Binder design against a ribosomal-protein-alanine N-acetyltransferase

A helix-borne tryptophan was the most distinctive residue of the site on this target, a ribosomal-protein-alanine N-acetyltransferase from Gammaproteobacteria. All structures here were computed, and every effect on binding is a prediction rather than a measurement.

Target sequence: MMNNDDALILRAAHRSEASEIASISRLQIEHGLNWRWTPKRIKTLIADNQTTLVVASMNGVIEGFGSMQFMNTKSHLILLAVQPKSRRCGIGKAIVKWLEKACGDGVVERIWLEVRLSNQVARRFYEAQGYRFVRTIRKYYAKDEAAIVMEKLIKHAN

Starting minibinder, 66 residues: ERERRRRTHTRRLRDGDTQYRLFVRPDGTQVYVQITPDGRVLPLPPDTPLPPEVQRQAEEFIRELQ

The binder's third and fourth strands met that tryptophan, Trp98, and its helix. The first two strands faced the target's Phe70, the stretch from Ile46 to Thr51, and the loop from Gly104 to Val107. Each design was made by editing the current lead, initially the starting binder, and was compared with it.

1. Alanine in place of Arg12, with phenylalanine in place of Val41, gave a far poorer predicted binder. Arg12, on the first strand, had hydrogen-bonded to the target backbone at Ile46, Asp48 and Thr51, which a methyl group cannot do. Val41, on the fourth strand, had rested against the target's Trp98, Lys101 and Ala102, where a ring may be too bulky. No reliable pose emerged, and either edit could have been responsible.

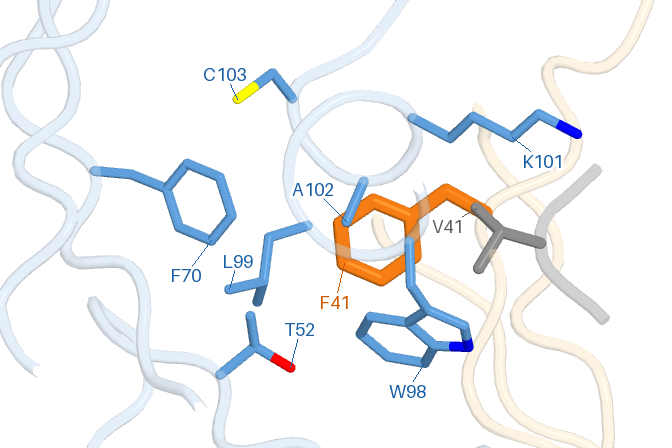
Phenylalanine in place of Val41, overlaid on the earlier pose near target Trp98, Lys101 and Ala102, with the old side chain gray, the new one orange and target residues blue. Here and below, any dashes link polar atoms that lie close in one sampled model; the text follows the consensus of the predictions, so the two can differ.

2. Predicted affinity decreased sharply with tyrosine in place of Arg12 and leucine in place of Phe23. On the second strand, Phe23 had lain against the target's Phe70, Cys103, Gly104 and Val107. Leucine might cover that patch less fully, but the binder could not be placed with confidence, and arginine's hydrogen bonding had been given up too.

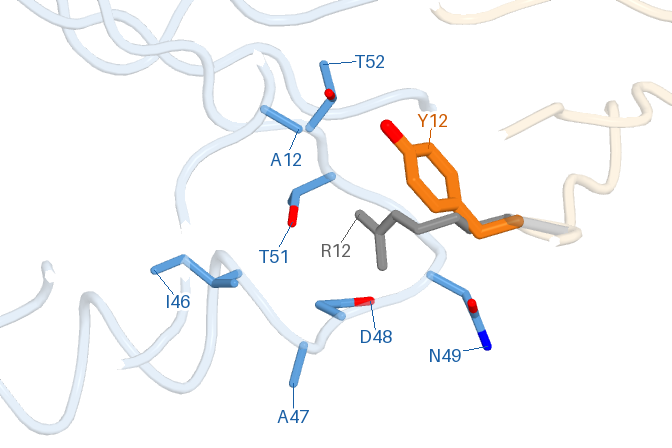
Tyrosine in place of Arg12, overlaid on the earlier pose near target Ile46, Asp48, Asn49 and Thr51.

3. Serine in place of Thr8, tyrosine in place of Phe23 and proline in place of Val33 were together predicted to be very damaging. Thr8, in a loop, had touched the target's Asn72, and Val33, on the third strand, its Ala102. Proline could have disrupted that strand, or tyrosine's hydroxyl could have sat badly in a largely nonpolar patch. The uncertain pose settled neither possibility.

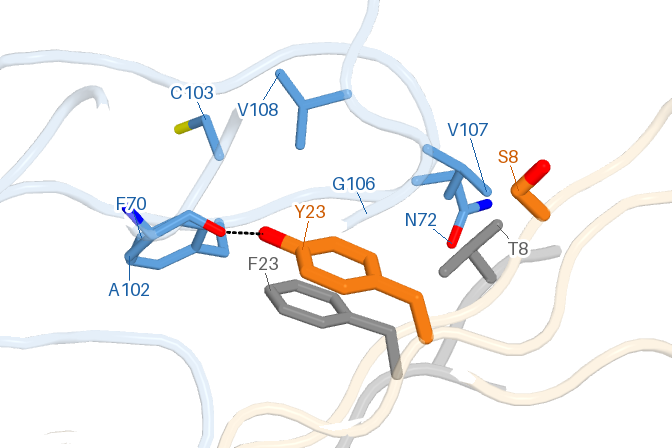
Tyrosine in place of Phe23 and serine in place of Thr8, with target Phe70, Asn72, Cys103 and Val107.

4. Tryptophan in place of Arg25 was expected to reduce affinity greatly. This second-strand arginine had hydrogen-bonded to the backbone of the target's Gly106, and the edit alone left no dependable pose. A long, flexible donor probably reaches that loop in a way a rigid indole cannot.

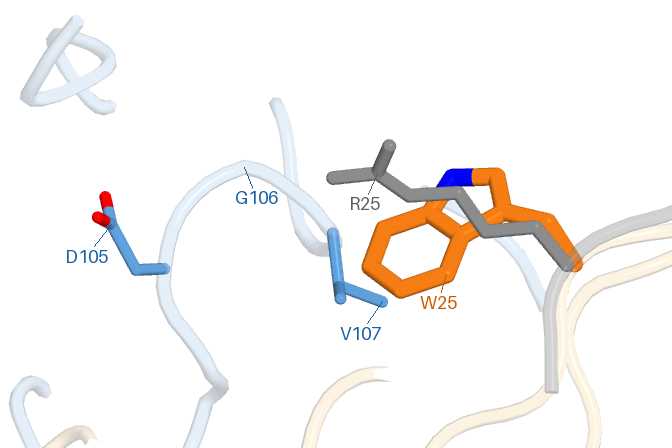
Tryptophan in place of Arg25, overlaid on the earlier pose beside target Asp105, Gly106 and Val107.

5. With methionine in place of Val41, the design was inferior by the score. Valine's fit against the target's Trp98, Lys101 and Ala102 gave way to an uncertain placement. Methionine is also hydrophobic, so the position seemed to need valine's compact, strand-favoring shape as well.

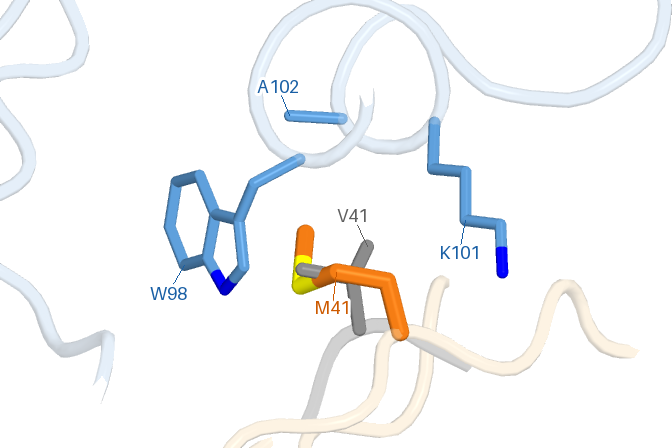
Methionine in place of Val41, with target Trp98, Lys101 and Ala102.

6. Phenylalanine in place of Arg11, serine in place of Arg12 and leucine in place of Arg25 made a much poorer predicted binder, with no trustworthy pose. Arg11 had leaned on the target's Asn49, while the other arginines had bonded to its backbone. Serine is too short and leucine too nonpolar to make those bonds, though no edit was isolated.

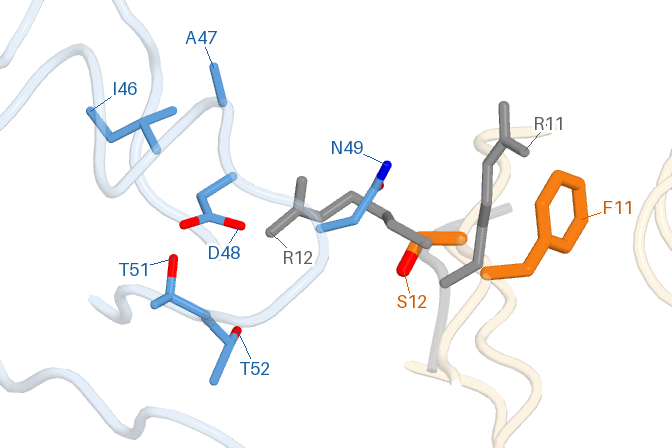
Serine in place of Arg12 and phenylalanine in place of Arg11, overlaid on the earlier pose near target Ile46, Asp48, Asn49 and Thr51.

7. Glutamate in place of Arg7, with alanine in place of Gly39, brought a large decrease in predicted affinity. Arg7 had touched the target's Asn72 from a loop, and the backbone of Gly39, on the fourth strand, had hydrogen-bonded to its Trp98. The binding mode became unclear; either the charge reversal or a methyl group restricting the backbone may have contributed.

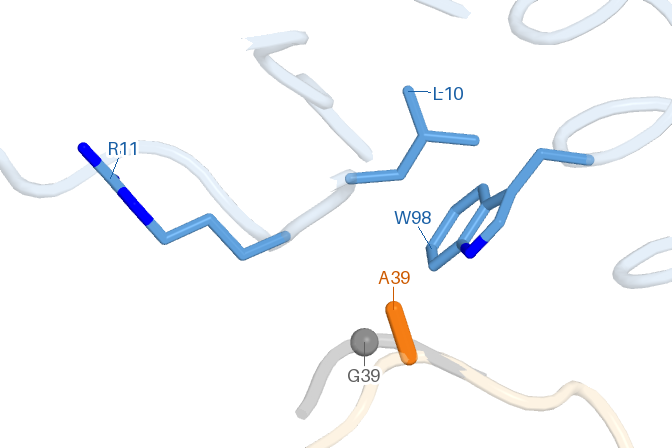
Alanine in place of Gly39, with target Leu10, Arg11 and Trp98.

8. Leucine in place of Glu3 and asparagine in place of Thr10 gave a better predicted binder, which became the current lead. Position 3, in the first helix, had no lasting target contact either way. On the first strand, Asn10 kept threonine's backbone bond to the target's Gln50 and its packing on Phe70, gave up packing on Gln50, and added a hydrogen bond to the Phe70 backbone. The binder also gained a backbone-to-backbone bond from Arg12 to target Asn49, and a bond from Arg21 to target Thr52. Asparagine's longer polar reach was the likelier cause, although it was not tested alone.

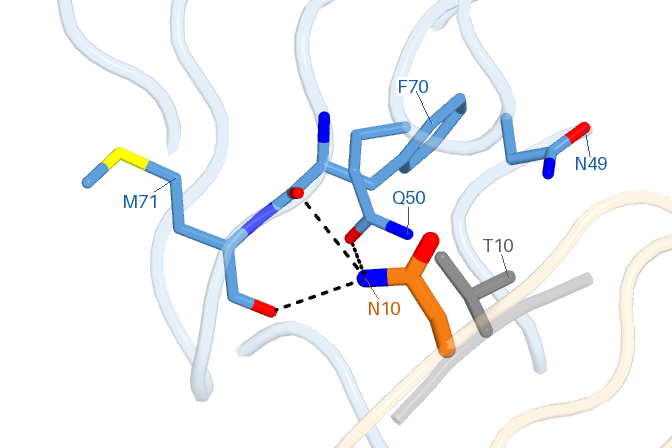
Asparagine in place of Thr10, with target Asn49, Gln50, Phe70 and Met71.

9. Glutamate in place of Thr8 was predicted to be highly damaging. Threonine had packed against the target's Asn72 and bonded to it through the backbone, whereas the variant had no well-defined pose. A longer, negatively charged side chain may not suit this close approach.

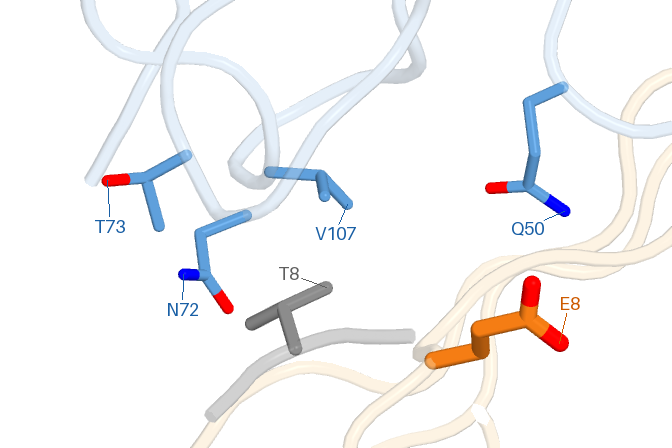
Glutamate in place of Thr8, overlaid on the earlier pose near target Gln50, Asn72 and Thr73.

10. A design with phenylalanine in place of Arg7, asparagine in place of Phe23 and histidine in place of Pro43 was far inferior by the score. Arg7 had met the target's Asn72, and Pro43, on the fourth strand, had only grazed its Lys101. A small amide replacing the ring between target Phe70 and Val107 was the most plausible culprit, but the pose was too uncertain to confirm it.

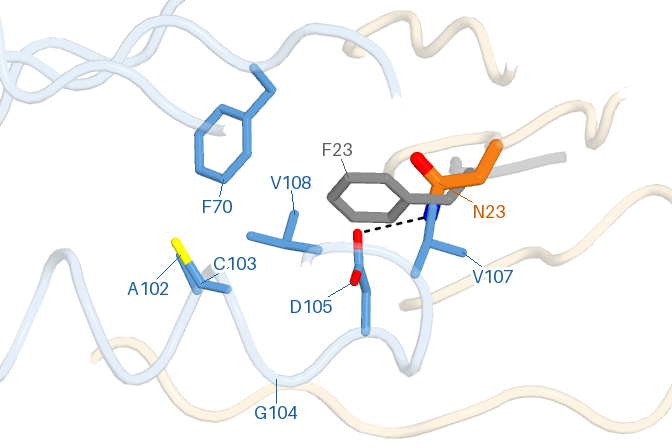
Asparagine in place of Phe23, with target Phe70, Cys103, Gly104 and Val107.

11. Tryptophan in place of Tyr32 was expected to enhance affinity greatly, and this design became the current lead. Neither ring at this third-strand position touched the target consistently, and the binder's Thr8 lost its backbone bond to target Asn72. The contacts therefore did not explain the gain; the larger ring may have steadied the binder's own fold.

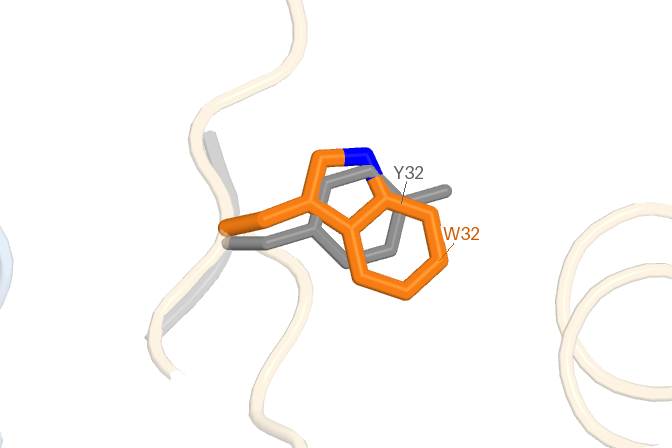
Tryptophan in place of Tyr32, with no target residue near enough to be drawn.

12. Predicted affinity decreased steeply with lysine in place of Arg7 and serine in place of Pro43, and no convincing pose remained. Lysine preserved the charge beside the target's Asn72, and Pro43 had no regular target contact in the current lead. These contacts explained little, though losing proline might have loosened the fold.

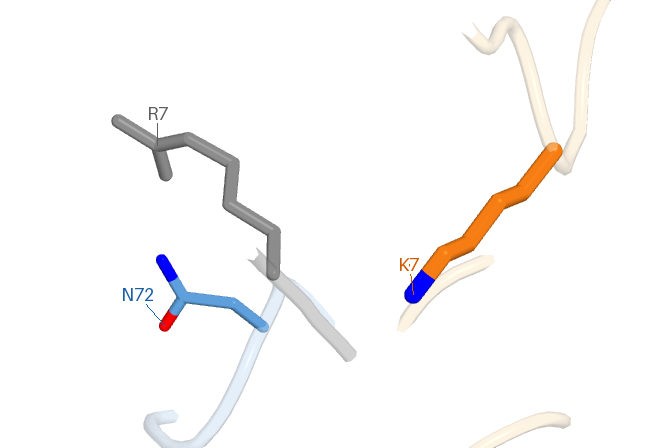
Lysine in place of Arg7, overlaid on the earlier pose beside target Asn72.

13. Glycine in place of Arg12, with alanine in place of Gly39, produced a far poorer predicted binder that could not be positioned reliably. Arg12 had by now bonded to the target backbone at Ala47 as well, and had packed on its Asn49. Glycine offers no side chain for either role and tends to weaken strands. Alanine may again have disturbed the backbone bond to target Trp98.

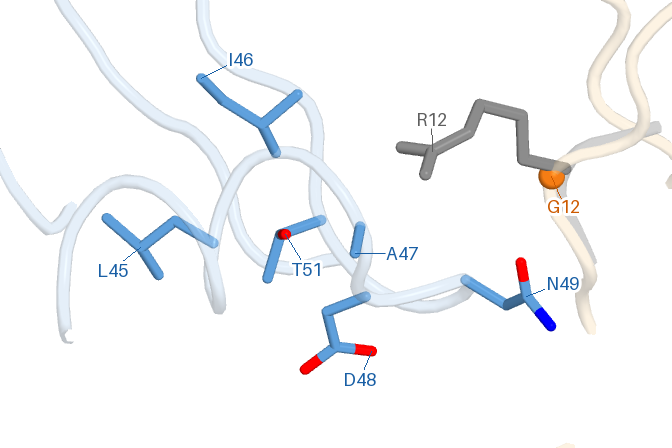
Glycine in place of Arg12, with target Ile46, Ala47, Asp48, Asn49 and Thr51.

14. Valine in place of Ile35 and lysine in place of Asp38 were predicted to be tolerated, with about the same result as the current lead, which was retained. Valine, on the third strand, still packed on the target's Trp98. Loop position 38 only brushed the target around Leu10 and Arg11, which may be why reversing its charge mattered little. The binder's Thr8 regained its bond to target Asn72, while Asn10 and Arg21 lost bonds to target Met71 and Thr52, respectively.

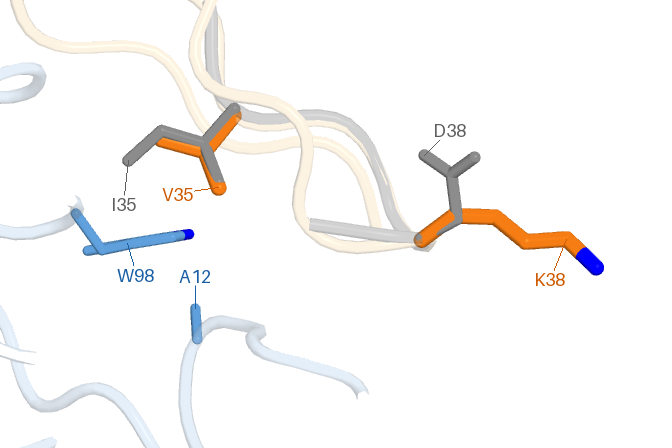
Valine in place of Ile35 and lysine in place of Asp38, with target Ala12 and Trp98.

15. Glutamate in place of Arg12, tyrosine in place of Arg21 and tyrosine in place of Phe23 were expected to reduce affinity severely. On the second strand, Arg21 had bonded to the target's Thr52 and to its backbone at Asn49 and Thr51, while lying against its Phe70. Tyrosine could hardly reproduce that network, and glutamate cannot donate to backbone carbonyls. With the pose unresolved, their effects could not be separated from that of the hydroxyl at position 23.

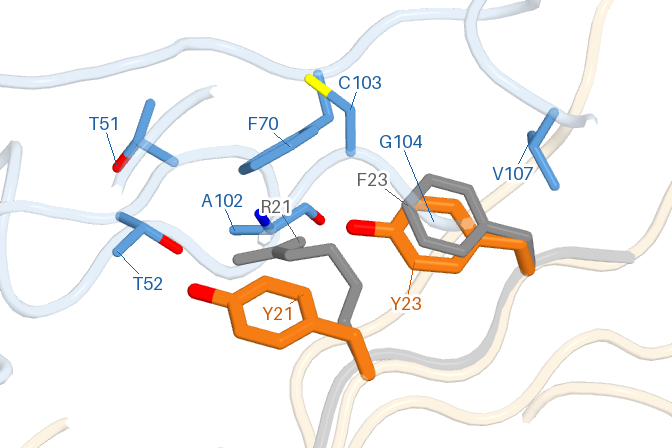
Tyrosine in place of both Phe23 and Arg21, overlaid on the earlier pose near target Thr51, Thr52, Phe70 and Val107.

16. Proline in place of Arg2, leucine in place of Arg12 and glutamate in place of Asp38 were together predicted to be advantageous, giving a new current lead. Position 2, in the first helix, stayed off the target, and position 38 still only skimmed its Leu10 and Arg11. Leu12 lost arginine's side-chain hydrogen bonds but kept the backbone pairing and packing with target Asn49, while the binder's Arg14 picked up a bond to the backbone of target Ile46. Arg12 was thus replaceable in this setting, perhaps because its neighbor partly compensated. No single edit could be credited.

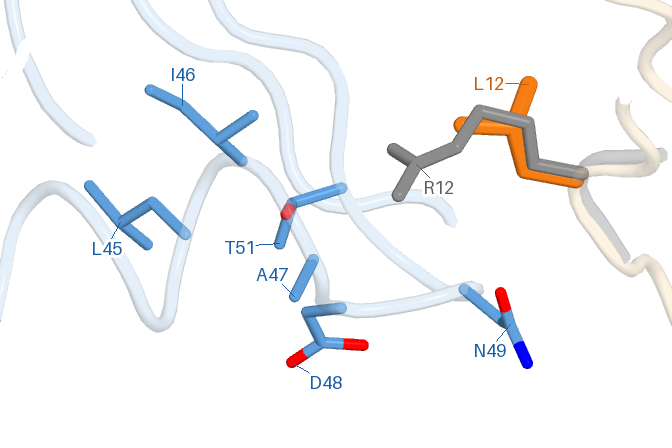
Leucine in place of Arg12, with target Ile46, Ala47, Asp48, Asn49 and Thr51.

Design 16 was the best overall, a far better predicted binder than the start, with a confidently modeled interface. It carried Pro2, Leu3, Asn10, Leu12, Trp32 and Glu38.

Final sequence: EPLRRRRTHNRLLRDGDTQYRLFVRPDGTQVWVQITPEGRVLPLPPDTPLPPEVQRQAEEFIRELQ

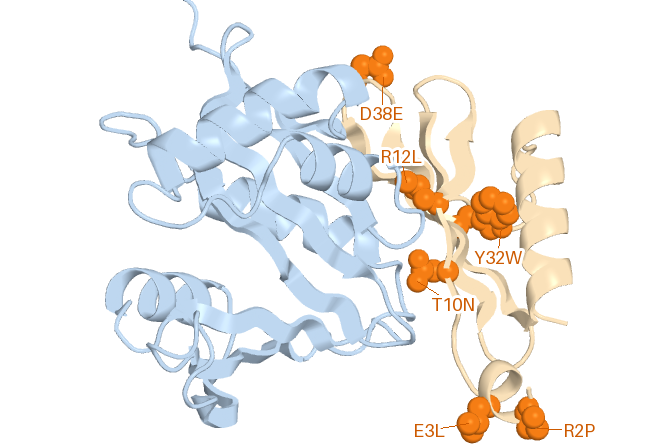
The final complex, with the target pale blue, the binder pale orange and side chains that differ from the start as orange spheres.

The predictions favored a binder that offers hydrogen bonds to the target's exposed backbone: Asn10 to Phe70 and Met71, Arg14 to Ile46, Arg21 to Asn49 and Thr51, and Arg25 to Gly106. At binder position 12 they favored backbone pairing and packing with target Asn49, which arginine and leucine both supplied. Alanine, glycine, serine, tyrosine and glutamate there appeared only in poorer designs, always alongside other edits.

For the nonpolar surface, they favored compact side chains against target Trp98, namely valine at binder position 41 and isoleucine or valine at 35, with Val31 against target Val107. Binder Phe23, covering target Phe70 and Val107, and Gly39, bonding to Trp98, looked worth keeping, although neither was edited alone. Tryptophan was strongly favored at position 32 despite lying off the interface. The clearest things to avoid, each predicted to be damaging by itself, were glutamate at binder position 8, tryptophan at 25 and methionine at 41.